Designing a minibinder for a Roseisolibacter TonB C-terminal domain-containing protein

This site mixes arginine-rich loops, exposed backbone and patches of leucine, valine and proline, so a binder has to cover nonpolar surface without leaving buried polar groups unpaired. The target is a TonB C-terminal domain-containing protein from Roseisolibacter. All structures and outcomes here are computed predictions, plausible but unconfirmed by experiment.

Target sequence: MPALRAALRDTVATRRVHVAGEVARTAILADRARAVVSRVDGEVRAHVVVSARGRVEPGLVEILPGSDAELAERLLAVLPQWRFRPAERRGGTRVRQLVLVTVRSRDRHTSVDLQPAPRPEP

Starting 68-residue binder: MSDYDPFDDEEDPEERLYYAKKFAKLFKEDYKELIKTYGKVYEEYFKFMKEWYKEEIKEAEKELKKKK

Modelled complex:
């Protein structure tokens, strides 16, 4: 995915994708019915763009180095089905946001953490 | 009122169309290399991605017709 990784970074740098510190309220995962299910312990971290309509933009997903490959597959299988309350900037306007998604699996228990992501370095 | 501002929408249909076409073209040109690099297990995600950008093109074109 070198071309997709480059396109993500170009999109964040040149389009209206909001990063950490640029939103008044971060996106909130609204529907977790399709949870990440894993039989392995580990962690996956991903940069994900959540659209202003609360959907994952699939061309703008990057699995970060050090992530567990099986968890990454499981995350990618469910991301298209996730729904968010989109991020809002000051004044309530819905915006596209870069989010760091962290999924941790331990003893078959999975947790999902969402945080505003900083702008990726070149 | 703050939740309903048609001019504060980052989804400008001309930009939306431009980028949807760009990503759709990128996937057509690089699909074989993407599958080779990331494996068959990601094939379903890539198919979803392709269909997503096809739908984005249709929706952006529809929005542009409404603005005329």
């Amino acid at each position: 995915m070198p071309a997709l990784r480059a396109a993500l970074r170009d999109t964040v740098a040149t389009r209206r994708v909001h990063v950490a510190g640029e939103v008044a309220r971060t996106a909130i995962l609204a529907d977790r019915a399709r949870a990440v299910v894993s039989r392995v312990d580990g962690e996956v971290r991903a940069h994900v763009v959540v659209s202003a309509r609360g959907r994952v933009e699939p061309g703008l997903v990057e699995i970060l180095p050090g992530s567990d490959a099986e968890l990454a597959e499981r995350l990618l299988a469910v991301l298209p089905q996730w729904r968010f309350r989109p991020a809002e900037r000051r004044g309530g306007t819905r915006v596209r946001q870069l989010v760091l998604v962290t999924v941790r699996s331990r003893d078959r228990h999975t947790s999902v953490d969402l945080q505003p992501a900083p702008r990726p370095e070149p | 009122m703050s939740d309903y501002d048609p001019f504060d929408d980052e989804e400008d249909p001309e930009e939306r169309l431009y980028y949807a076409k760009k990503f759709a073209k990128l996937f057509k040109e690089d699909y074989k290399e993407l599958i080779k690099t990331y494996g068959k297990v990601y094939e379903e995600y890539f198919k979803f991605m392709k269909e997503w950008y096809k739908e984005e093109i249709k929706e952006a074109e529809k929005e542009l017709k409404k603005k005329k």

Each design makes replacements in the parent sequence, meaning the best binder so far.

In the presence of Glu15 to Arg and Asp30 to Tyr, predicted binding appears diminished. The original residues only graze target Arg15 and Ala3, respectively, and the variant cannot be placed reliably. Repulsion between arginines may contribute, but the two replacements are not tested separately.

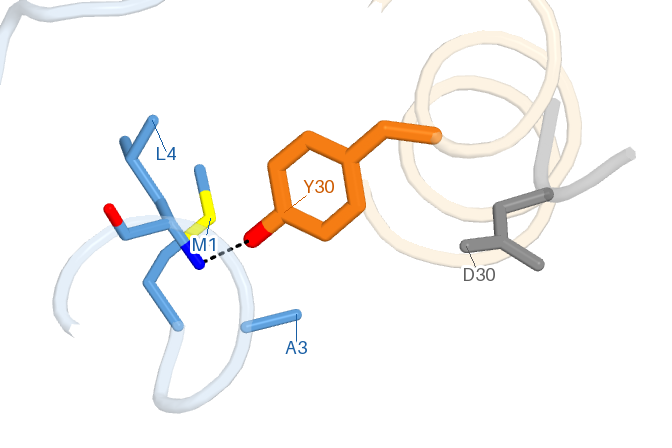
Binder Asp30 to Tyr, with the old side chain gray, the new one orange, and target Met1, Ala3 and Leu4 blue. Throughout, dashed lines are the polar contacts of just the one model drawn; the text follows the consensus of the predictions, so the two can differ.

As long as Tyr42 to Pro and Phe48 to Tyr are included, the binder is expected to outbind the parent sequence. Pro42 still rests against target Glu73 and Leu76 and adds Ala77. Tyr48 stays on target Pro58 and Pro80 and gains a hydrogen bond to the Val56 backbone. The binder also shifts, and either replacement could be responsible for the gain. Both are carried forward.

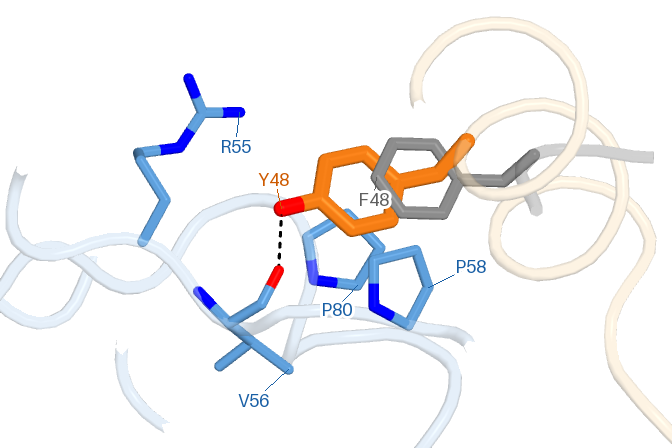
Binder Phe48 to Tyr beside target Val56, Pro58 and Pro80.

With Trp52 to Tyr in place, the modelled binder appears to outbind the parent sequence. The smaller ring gives up target Ser51 and Arg55 but keeps Glu57 and Pro58. It may allow better seating, since the binder moves and its Glu15 forms a salt bridge with target Arg16. Tyr52 is kept.

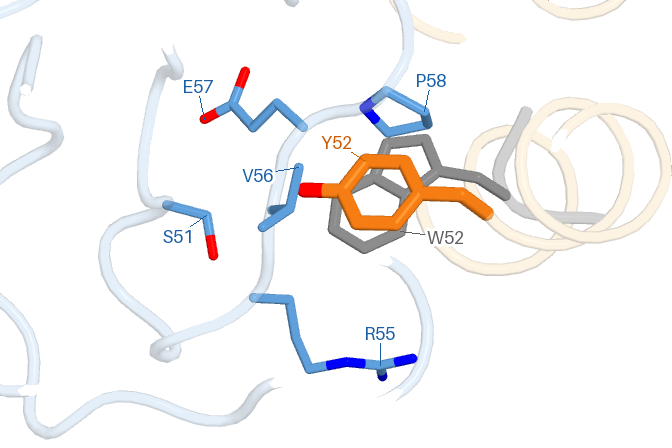
Binder Trp52 to Tyr near target Ser51, Arg55, Glu57 and Pro58.

For Tyr45 to Asp with Tyr52 to His, the computed result is a large loss relative to the parent sequence. Tyr45 lies against target Pro58, Val61, Leu76, Leu79 and Pro80 and hydrogen bonds to the Pro58 backbone. The variant has no dependable binding mode. A carboxylate probably suits this nonpolar patch poorly, though His52 may share the blame.

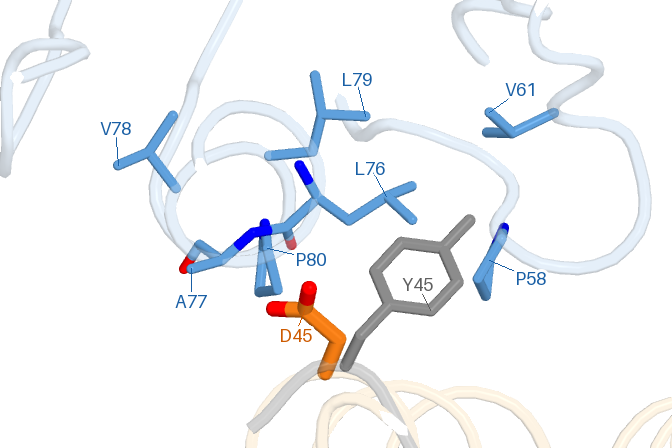
Binder Tyr45 to Asp, overlaid on the parent pose, among target Pro58, Val61, Leu76 and Pro80.

In the model, Arg16 to Glu seems unfavorable to binding. It removes a positive charge near target Arg53, but Glu16 finds no lasting partner, and binder Glu59 loses its salt bridge to that arginine. Relieving an apparent repulsion is not enough here.

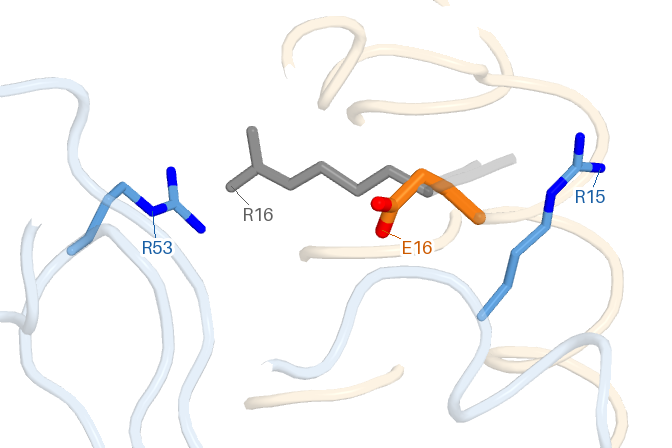
Binder Arg16 to Glu with target Arg15 and Arg53.

As a variant of the parent sequence, Tyr52 to Lys is a far weaker predicted binder. The ring that covers target Glu57 and Pro58 is gone, and no convincing complex emerges. A flexible lysine probably cannot replace that flat surface, even with a glutamate nearby.

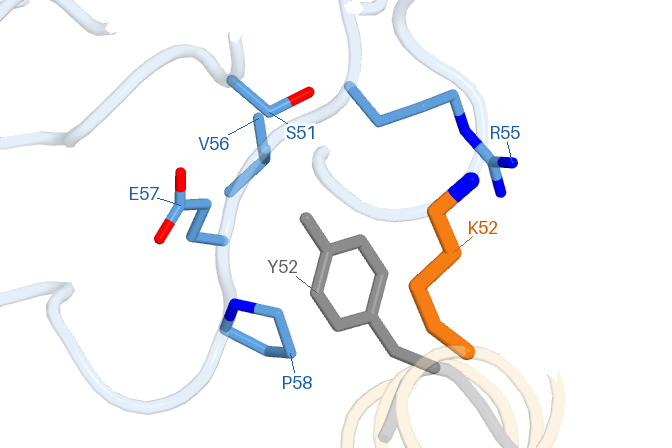
Binder Tyr52 to Lys, overlaid on the parent pose, by target Glu57 and Pro58.

In the presence of Phe23 to Tyr and Pro42 to Ile, predicted binding falls sharply. Tyr23 keeps target Leu60, trades Leu8 for Ala7 and hydrogen bonds to Thr11. Ile42 only brushes target Leu76, whereas proline sits against three residues of that helix. The binder shifts, and the new bond apparently fails to repay the lost packing.

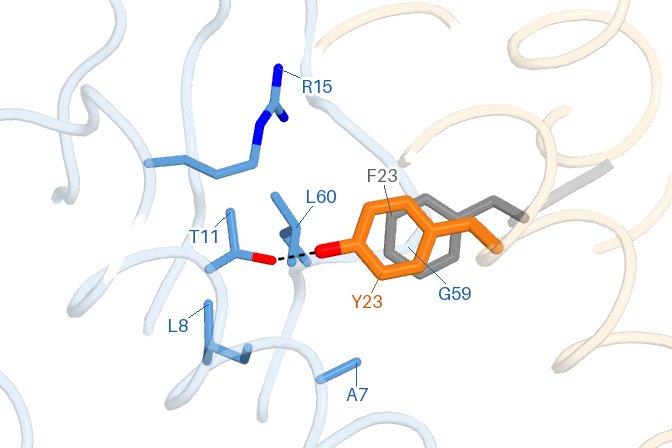
Binder Phe23 to Tyr among target Ala7, Leu8, Thr11 and Leu60.

As long as Tyr45 to Ser is included, the binder is expected to fall far short of the parent sequence. Its placement becomes uncertain. Serine retains a hydroxyl but is presumably too short to span the target patch between Pro58 and Leu76, which points to the importance of the ring.

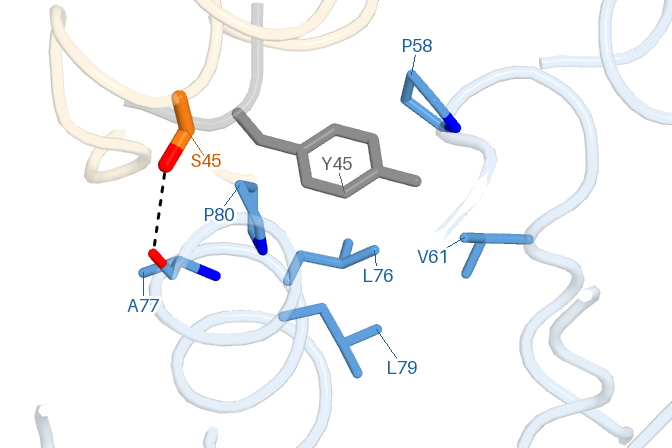
Binder Tyr45 to Ser facing target Pro58, Val61, Leu76 and Pro80.

With Asp12 to Arg and Tyr45 to Phe in place, the modelled binder roughly matches the parent sequence. Phe45 loses the backbone hydrogen bond and target Leu79 but holds the rest of the patch, suggesting that the ring matters more than the hydroxyl. Arg12 brings a like charge near target Arg16, while binder Asp9 gains a salt bridge to target Arg89, so opposing effects may cancel. Neither replacement is kept.

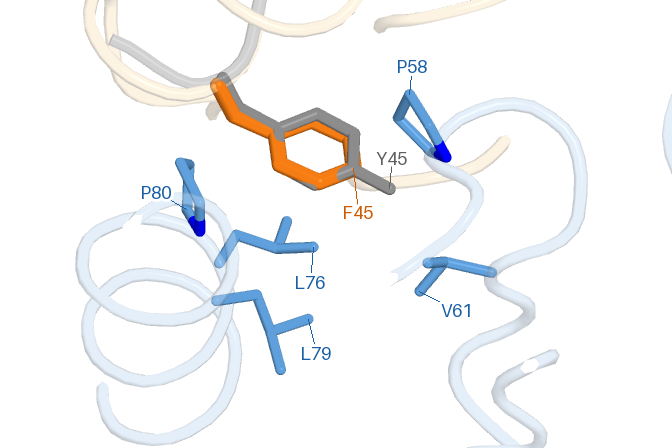
Binder Tyr45 to Phe against target Pro58, Val61, Leu76, Leu79 and Pro80.

For Phe23 to Ser with Leu26 to Ile, the computed result is a loss of binding. Phe23 touches target Leu8 and Leu60, and Leu26 touches target Leu4. Neither successor holds a stable contact in the shifted complex, so reduced nonpolar burial is a likely cause.

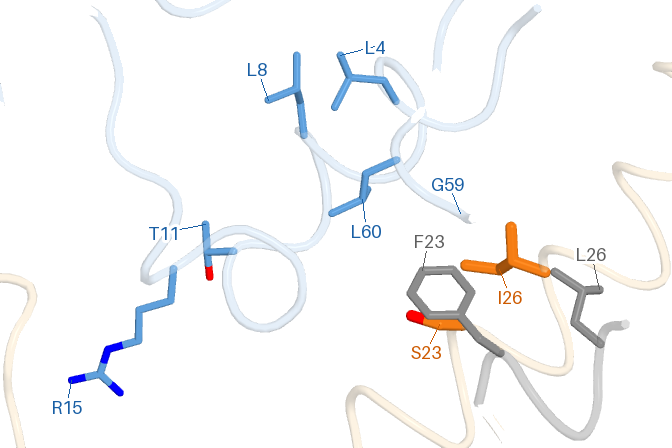
Binder Phe23 to Ser and Leu26 to Ile near target Leu4, Leu8 and Leu60.

In the model, Asp9 to Tyr with Tyr53 to His seems strongly unfavorable to binding. Tyr53 lies over target Pro58 and Gly59 and hydrogen bonds to the Gly59 backbone, while the shorter histidine scarcely reaches them. Tyr9 gains contact with target Arg16, but any benefit appears outweighed.

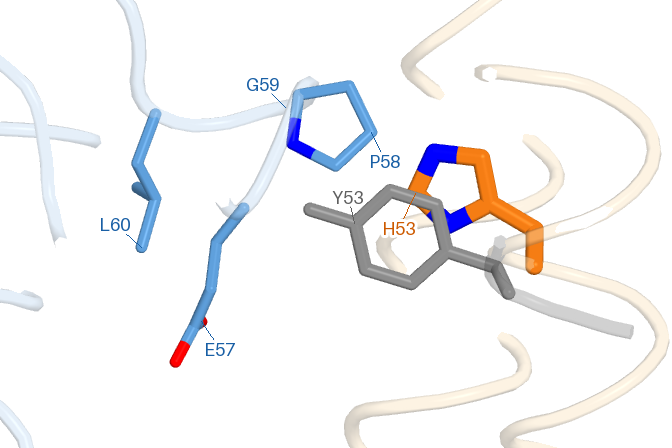
Binder Tyr53 to His beside target Pro58 and Gly59.

The variant with Glu33 to Asp and Tyr48 to Phe is a weaker predicted binder. Phe48 keeps both target prolines but cannot hydrogen bond to the Val56 backbone, and Asp33 loses target Met1. This fits a useful role for the Tyr48 hydroxyl without isolating it.

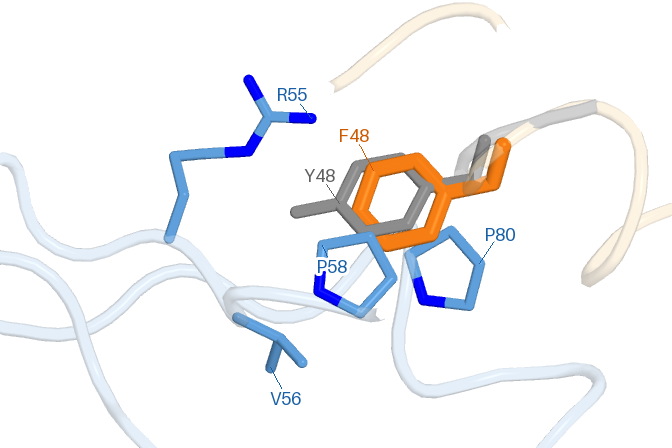
Binder Tyr48 to Phe with target Val56, Pro58 and Pro80.

In the presence of Asp8 to Pro and Thr37 to Lys, predicted binding appears essentially unaffected. Position 8 only skims target Thr93 either way. Lys37 drops the threonine's contact with target Leu4, while binder Tyr19 picks up target Val12, perhaps in compensation. The parent sequence stands.

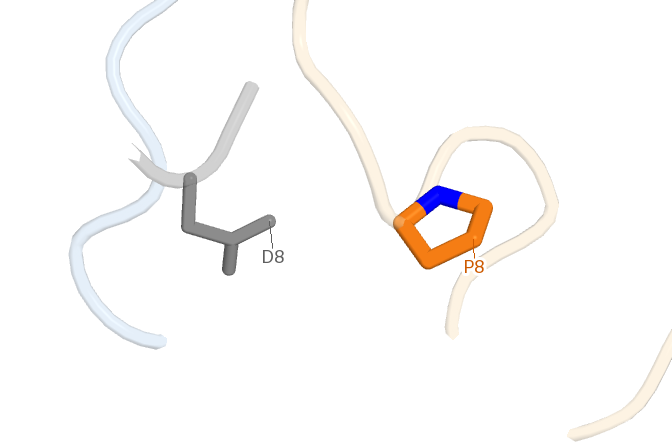
Binder Asp8 to Pro, with the old binder overlaid on the new pose and no target residue close enough to draw.

As long as Glu10 to Leu and Phe27 to Leu are included, the binder is expected to underperform the parent sequence by a wide margin. Glu10 hydrogen bonds to target Arg16 through its backbone, bonds to His18 and pairs with Arg89, while Phe27 covers target Gly59. The variant has no trustworthy placement, plausibly because leucine cannot serve that polar, basic patch.

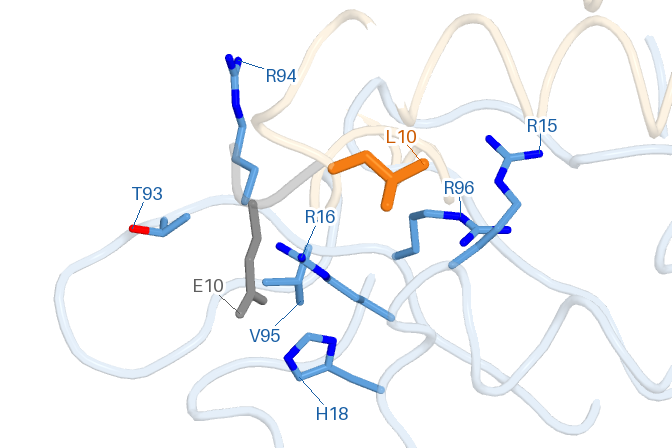
Binder Glu10 to Leu, overlaid on the parent pose, near target Arg16 and His18.

With Tyr19 to His and Lys40 to Met in place, the modelled binder appears to underperform the parent sequence. Neither residue at 19 makes a persistent contact, so contacts explain little there. Lys40 lies against target Glu73, which the uncharged methionine hardly reaches, and lost charge attraction may contribute.

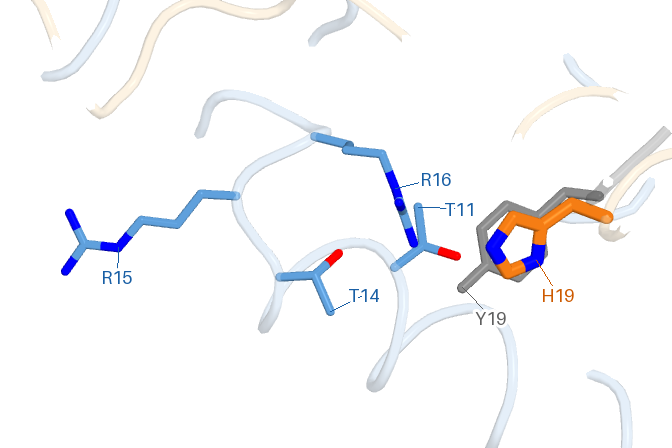
Binder Tyr19 to His near target Thr11, Thr14, Arg15 and Arg16.

For Glu10 to Asn with Tyr48 to Met, the computed result is a large loss of binding. Asn10 holds none of the glutamate's partners. Met48 retains only target Pro80, losing Pro58 and the Val56 hydrogen bond, and the binder shifts. Either loss could account for the drop.

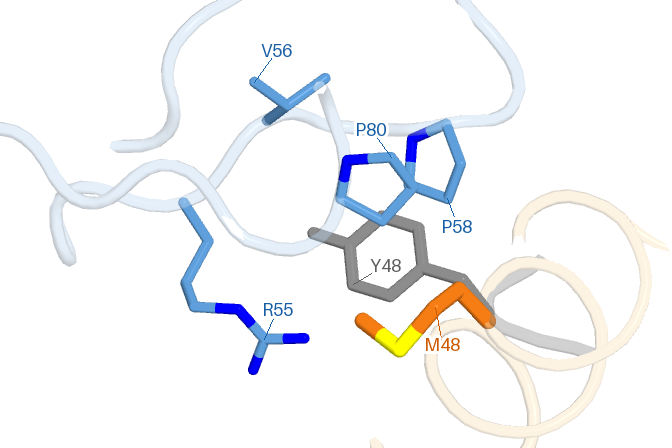
Binder Tyr48 to Met beside target Val56, Pro58 and Pro80.

In the model, Tyr52 to Met with Tyr53 to Gln seems highly unfavorable to binding. Two rings covering target Glu57 through Gly59 become flexible chains, and no well-defined complex remains. This loop probably needs broad, rigid surfaces against it.

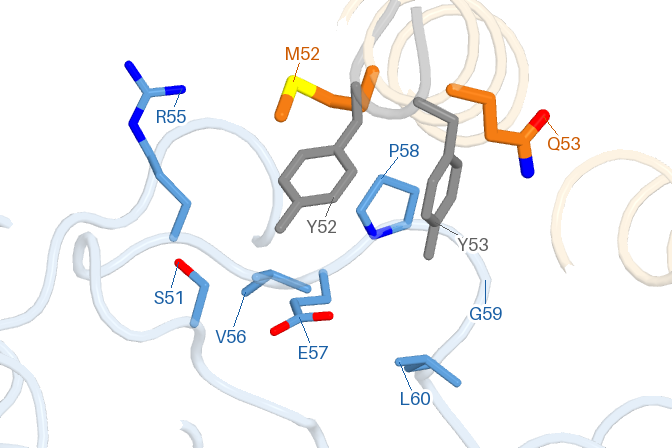
Binder Tyr52 to Met and Tyr53 to Gln, overlaid on the parent pose, along target Glu57, Pro58 and Gly59.

The variant with Arg16 to Glu and Phe27 to Gln is a stronger predicted binder. Neither new residue holds a steady contact, and both the like charge near target Arg53 and the ring on target Gly59 disappear. The binder resettles so that its Ile35 meets target Val61 and forms a backbone-to-backbone hydrogen bond with Ile63, while its Asp9 pairs with target Arg89. Because Glu16 alone is unfavorable in the same parent, Gln27 appears to make the difference, perhaps by permitting this shift, though it is untested without Glu16. Both are kept.

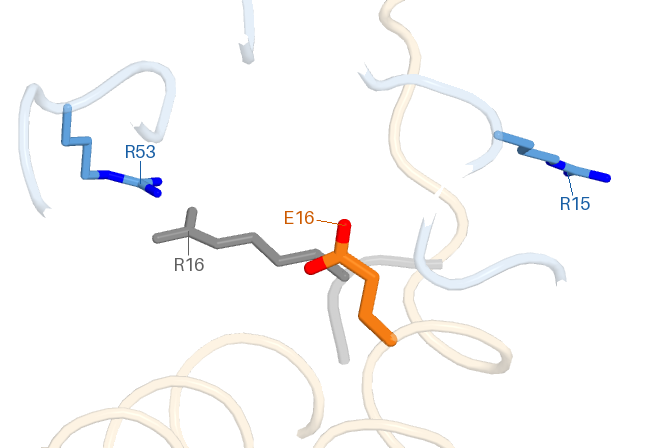
Binder Arg16 to Glu shown with target Arg15 and Arg53.

This last design is the best overall and is predicted to bind far better than the start. It carries Arg16 to Glu, Phe27 to Gln, Tyr42 to Pro, Phe48 to Tyr and Trp52 to Tyr.

Final sequence: MSDYDPFDDEEDPEEELYYAKKFAKLQKEDYKELIKTYGKVPEEYFKYMKEYYKEEIKEAEKELKKKK

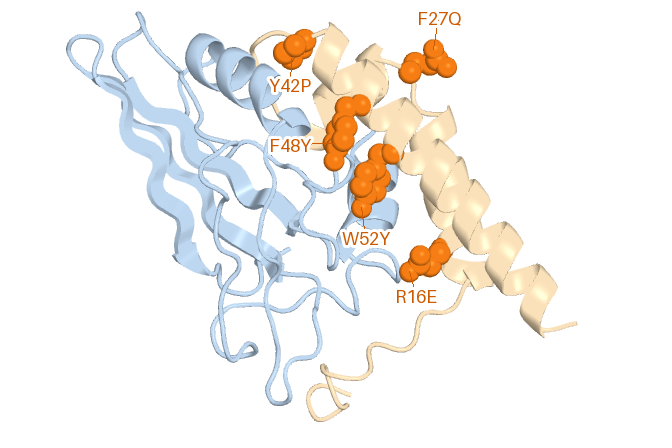
The final complex, with the target pale blue, the binder pale orange and side chains that differ from the start as orange spheres.

The predictions favor a row of binder aromatics around target Pro58. Position 45 needs a ring, Tyr or apparently Phe, on the nonpolar patch. Tyrosine suits positions 48 and 53, where it hydrogen bonds to the target backbone, and it is preferred over Trp or Lys at 52. Around this core, paired replacements support Pro42 against the target helix, Phe23 near target Leu8, and an acidic residue at 10 facing the basic patch. In the final model, binder Asp9 and Glu15 add salt bridges, and Ile35 adds backbone pairing.

The predictions argue against small, charged or flexible side chains in the aromatic row, and against trading nonpolar packing for an extra hydrogen bond. They also discourage reversing a charge on proximity alone, since binder Glu16 is favored here only together with Gln27.